User: Which surface of this bacterial TusA-related sulfurtransferase does the antibody Fv cover?

Target: MAVKFEQTGDGAYSLDVRGYSCPHPQMYTKKALEKMAAGDVLTLQFDNPSSGESILAMCESSGNELIDRADGSDGSTWKIQKA

Starting design: VH: EVQLVESGGGLIQPGGSLRLSCAASGLTVSENSFSWVRQAPGKGLEWVSVIFDEEIISYADSVKGRFTISRDNSKNTLYLQMNSLRAEDTAVYYCARFGGPLYSWGQGTLVTVSS VL: DIQMTQSPSSLSASVGDRVTITCQASQDVYKALNWYQQKPGKAPKLLIYDATSLQTGVPSRFSGSGSGTDFTFTISSLQPEDIATYYCQQAQNLPLTFGQGTRLEIK

Expert: It covers target P23 and the helix running from H24 to K35, plus a patch around N48, E53 and S54. Binder residues carry a VH or VL label, with sequential numbering along each chain. All structures and binding changes here are computed, and none is confirmed by measurement. Each round is compared with the reference, the best design so far.

User: VH L102, in CDR-H3, has no stable target contact. Is VH L102I likely to reinforce the interaction?

Expert: No, it likely leaves binding as is. Isoleucine makes no lasting contact either.

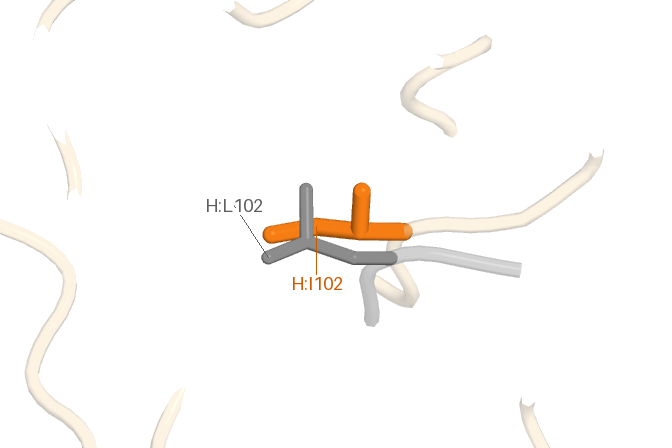
VH L102I, old side chain gray and new orange, with no target residue (blue in close-ups) near enough to draw. In every panel, a dashed line is a polar contact in that particular model; the text goes by what most predictions agree on, which may be fewer bonds.

User: VH E55, in CDR-H2, forms a salt bridge with target K35. Does VH E55V weaken binding?

Expert: Yes, weaker binding is predicted. No reliable pose emerges, but valine cannot pair with lysine's charge, which probably explains the loss.

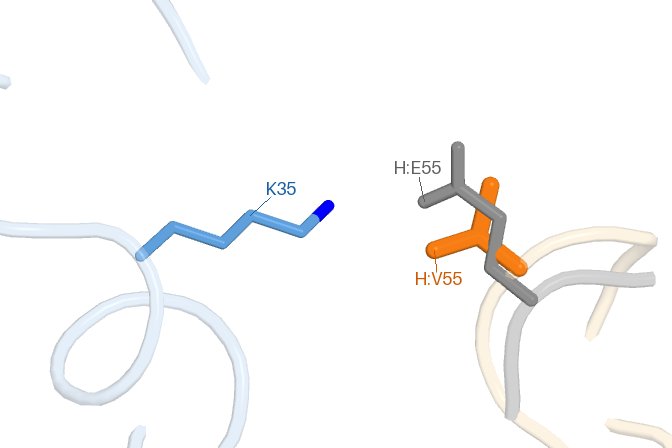
VH E55V with target K35.

User: VH E31 hydrogen-bonds to target M1, backbone to backbone, while VL N93 has no stable contact. How would VH E31G + VL N93L fare?

Expert: Likely on par with the reference. The glycine grazes target M1, the leucine grazes target Q26, and VL Q92 loses its backbone hydrogen bond to that glutamine. Neither mutation is kept.

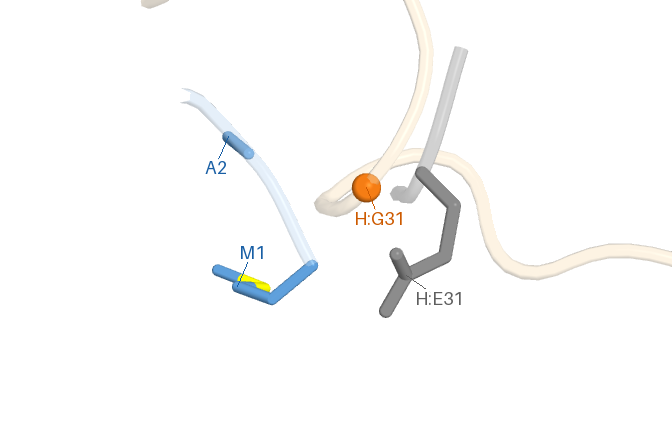
VH E31G with target M1 and A2.

User: VH S33, in CDR-H1, rests against target H24 and hydrogen-bonds to it. Is VH S33L better, worse or a tie?

Expert: Far worse, by prediction, with no dependable pose. Leucine removes the hydroxyl and adds bulk, probably spoiling a close polar fit.

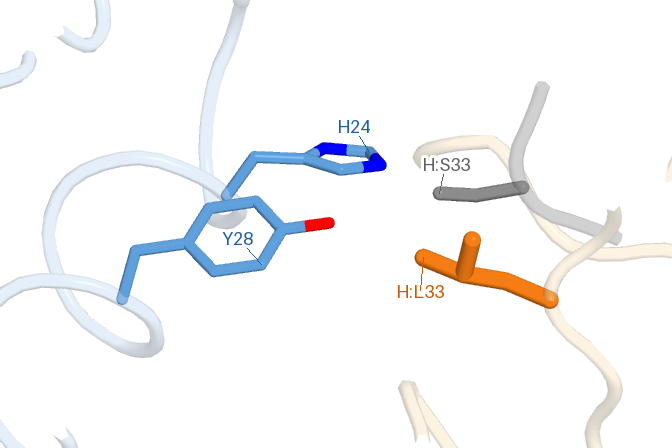
VH S33L with target H24 and Y28.

User: What's the outcome of VH E55D, shortening the acid that pairs with target K35?

Expert: No meaningful shift is predicted. Aspartate lies against target K31 and forms its salt bridge there instead. Taken with valine, this suggests that the charge matters and either lysine can serve as partner.

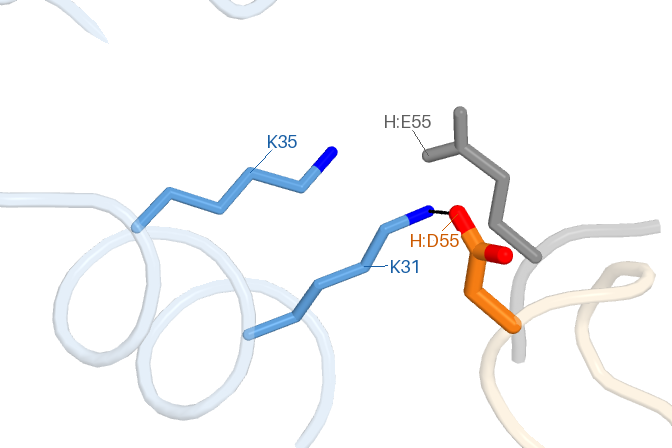
VH E55D with target K31 and K35.

User: VH F52, in CDR-H2, sits against target P23, H24, M27 and Y28, with a backbone hydrogen bond to the tyrosine. Is VH F52M likely to reinforce binding?

Expert: No, binding is likely unchanged. Methionine still covers target H24, M27 and Y28, and VH E55 gains a backbone hydrogen bond to target K31. A flexible hydrophobic side chain apparently substitutes for the ring.

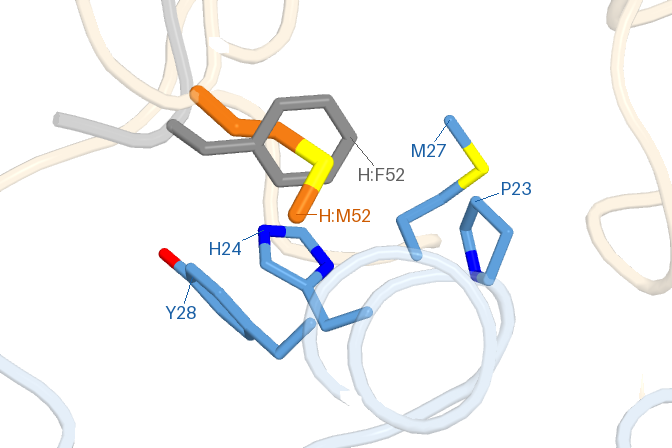
VH F52M with target P23, H24, M27 and Y28.

User: In CDR-L1, VL Y30 leans on target E53 and VL A32 brushes target C22. Does VL Y30K + A32V make a weaker binder?

Expert: Yes, it is predicted to be much weaker, and it cannot be placed confidently. Lost aromatic packing or crowding by valine could be responsible, but the pair does not separate them.

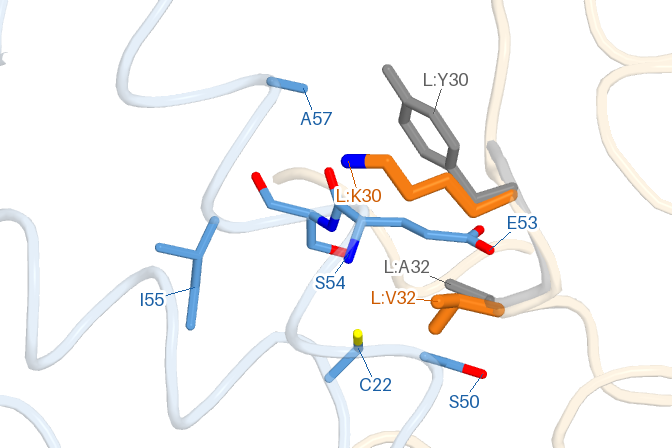
VL Y30K + A32V laid onto the reference pose, with target residues including C22, S50 and E53.

User: VL L94, in CDR-L3, just reaches target M27. How would VL L94W fare?

Expert: Likely far worse than the reference. No convincing pose results, perhaps because tryptophan is too large for this spot.

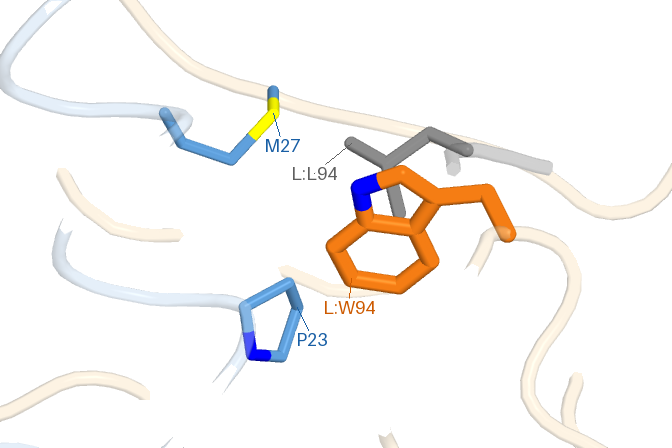
VL L94W with target P23 and M27.

User: VH G99, in CDR-H3, lightly touches target S21, C22 and H24. Is VH G99I better, worse or a tie?

Expert: Better, by prediction, so it becomes the reference. VH I99 hydrogen-bonds to target S21, backbone to backbone, and VH G100 gains a backbone hydrogen bond to target H24, while VH E31 loses its bond to target M1. The branched side chain may hold the loop in a shape suited to those new bonds.

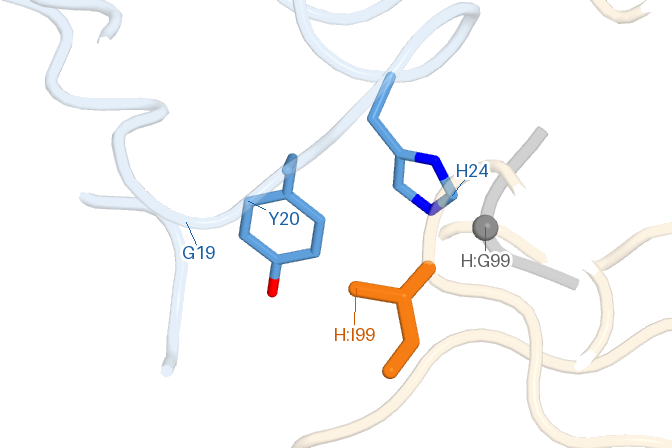
VH G99I with target G19, Y20 and H24.

User: VH P101 skims target S21. What's the outcome of VH P101R?

Expert: A predicted reduction in binding. Arginine hydrogen-bonds to target S21, and VL K31 gains a backbone hydrogen bond to target S50, so the contacts do not explain it. Proline's rigidity may support the loop.

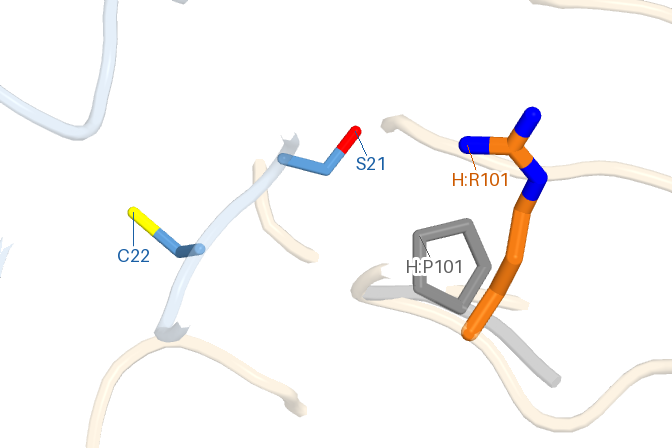
VH P101R with target S21 and C22.

User: VH S33 hydrogen-bonds to target H24, and VL D50, in CDR-L2, to target S21 and N48. Is VH S33Q + VL D50F likely to reinforce the interaction?

Expert: No, it likely undermines it severely, leaving no trustworthy pose. Both mutations replace short hydrogen-bonding side chains with larger ones, so either could be to blame.

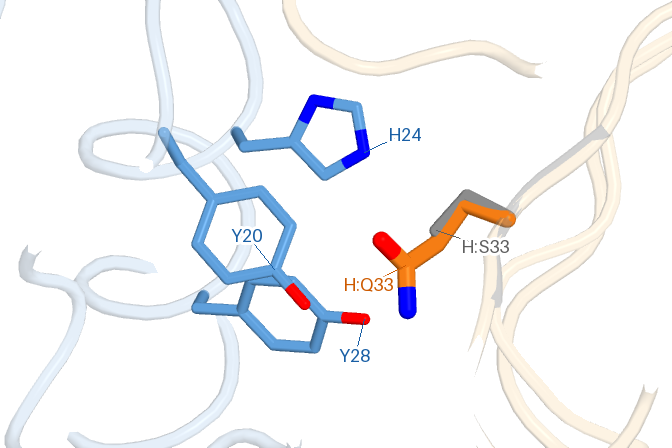
VH S33Q laid onto the reference pose, with target Y20, H24 and Y28.

User: Does VH S33F, replacing that same partner of target H24, weaken binding?

Expert: Yes, a weaker binder is expected. The ring lies against target Y20, H24 and Y28, but serine's hydrogen bond is gone. VH F52 also loses its packing with target P23, and VH I99 its bond to target S21. Bulk here seems to unsettle neighbouring contacts.

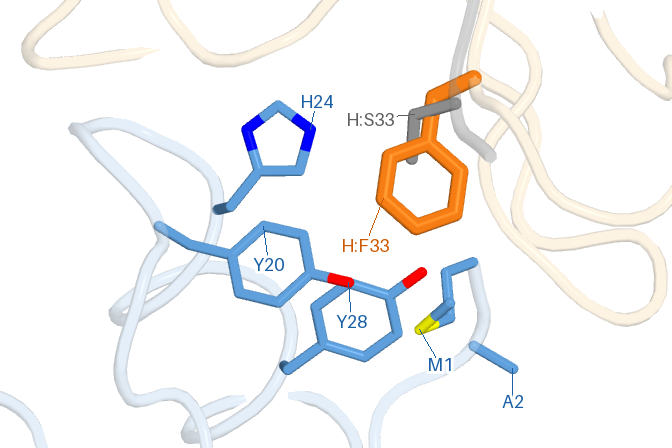
VH S33F with target residues including Y20, H24 and Y28.

User: VL L96, in CDR-L3, makes glancing contact with target P23. How would VL L96W fare?

Expert: Likely much worse than the reference, with no reliable pose. As at VL L94, a light contact apparently does not mean there is room for tryptophan.

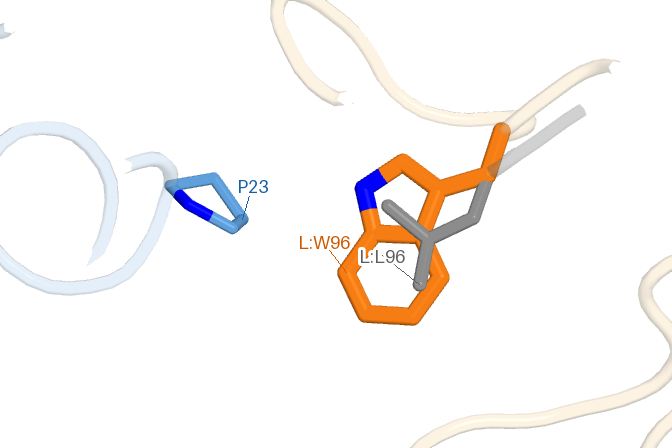
VL L96W with target P23.

User: VL S53 has no stable contact, while VL Q92 hydrogen-bonds to target S54 and has a backbone hydrogen bond to target Q26. Is VL S53N + Q92L better, worse or a tie?

Expert: Better, as computed, and both mutations join the reference. VL N53 has no lasting contact, and VL L92 keeps the bond to target Q26 but not to S54. Target S50 gains packing from VL Y30 and a backbone hydrogen bond with VL K31. CDR-L1 may settle more closely, though neither mutation can be credited alone.

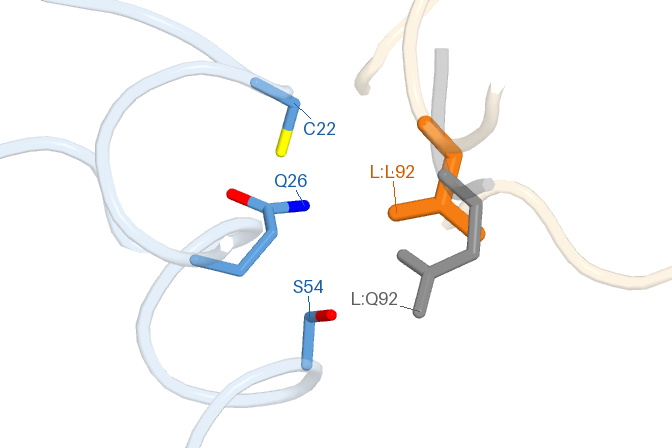
VL Q92L with target C22, Q26 and S54.

User: VH Y103, in CDR-H3, has no consistent target contact. What's the outcome of VH Y103E?

Expert: A predicted improvement, carried into the reference. Glutamate makes no stable contact either, so the contacts leave this unexplained. An effect on loop shape or overall charge is possible.

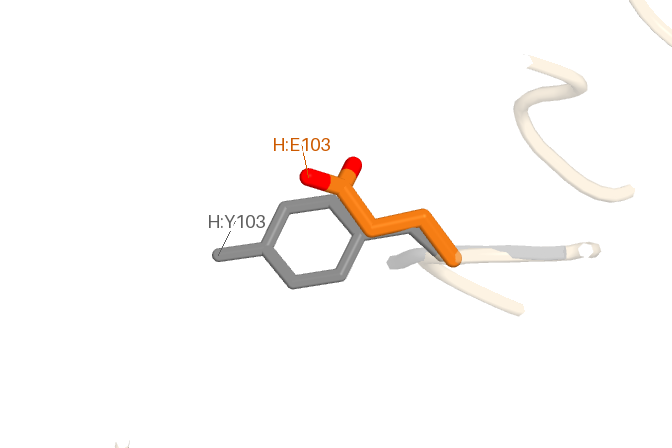
VH Y103E, with no target residue near enough to draw.

User: Neither VH L102 nor VL Q55 steadily touches the target. Is VH L102I + VL Q55H likely to reinforce binding?

Expert: No, it likely stays as is. Neither new residue engages the target, and the reference stands.

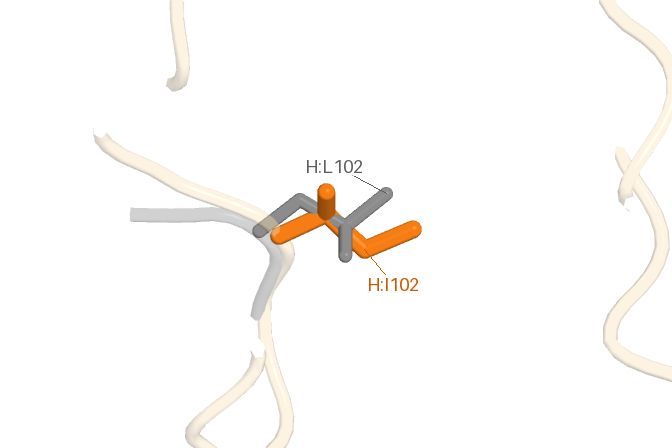
VH L102I, with no target residue near enough to draw.

User: Which design is best overall?

Expert: The one carrying VH G99I + Y103E and VL S53N + Q92L. It is predicted to bind far better than the start, with moderate confidence in its modelled interface.

Final design: VH: EVQLVESGGGLIQPGGSLRLSCAASGLTVSENSFSWVRQAPGKGLEWVSVIFDEEIISYADSVKGRFTISRDNSKNTLYLQMNSLRAEDTAVYYCARFIGPLESWGQGTLVTVSS VL: DIQMTQSPSSLSASVGDRVTITCQASQDVYKALNWYQQKPGKAPKLLIYDATNLQTGVPSRFSGSGSGTDFTFTISSLQPEDIATYYCQQALNLPLTFGQGTRLEIK

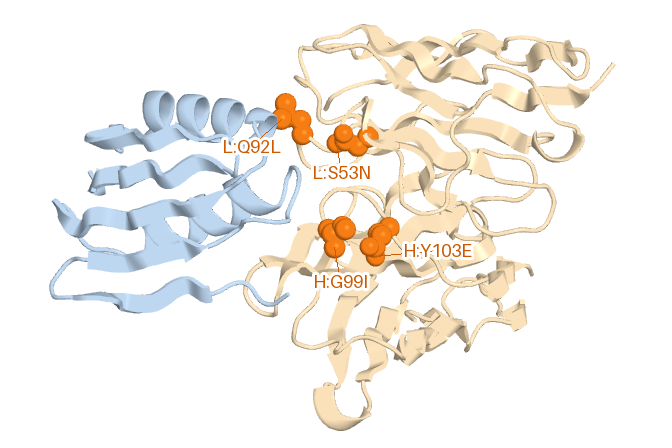
The final complex, target pale blue and binder pale orange, with side chains that differ from the start as orange spheres.

User: What does this target want from a binder?

Expert: The predictions favor hydrophobic cover from VH F52, I56 and F98 across target P23, H24, M27 and Y28, with methionine tolerated at VH 52. They favor a small hydrogen-bonding serine at VH 33 and an acid at VH 55 facing the target's lysines. In CDR-H3 they prefer isoleucine at VH 99, with backbone bonds from the loop to target S21 and H24, along with proline at VH 101 and glutamate at VH 103.

On the other chain, the favored design sets VL Y30 against target S50 and E53, bonds VL D50 to target S21 and N48, and carries VL N53 and L92 together. The predictions argue against bulk at VH 33, valine at VH 55, arginine at VH 101, tryptophan at VL 94 or 96, and the pairs VL Y30K + A32V and VH S33Q + VL D50F.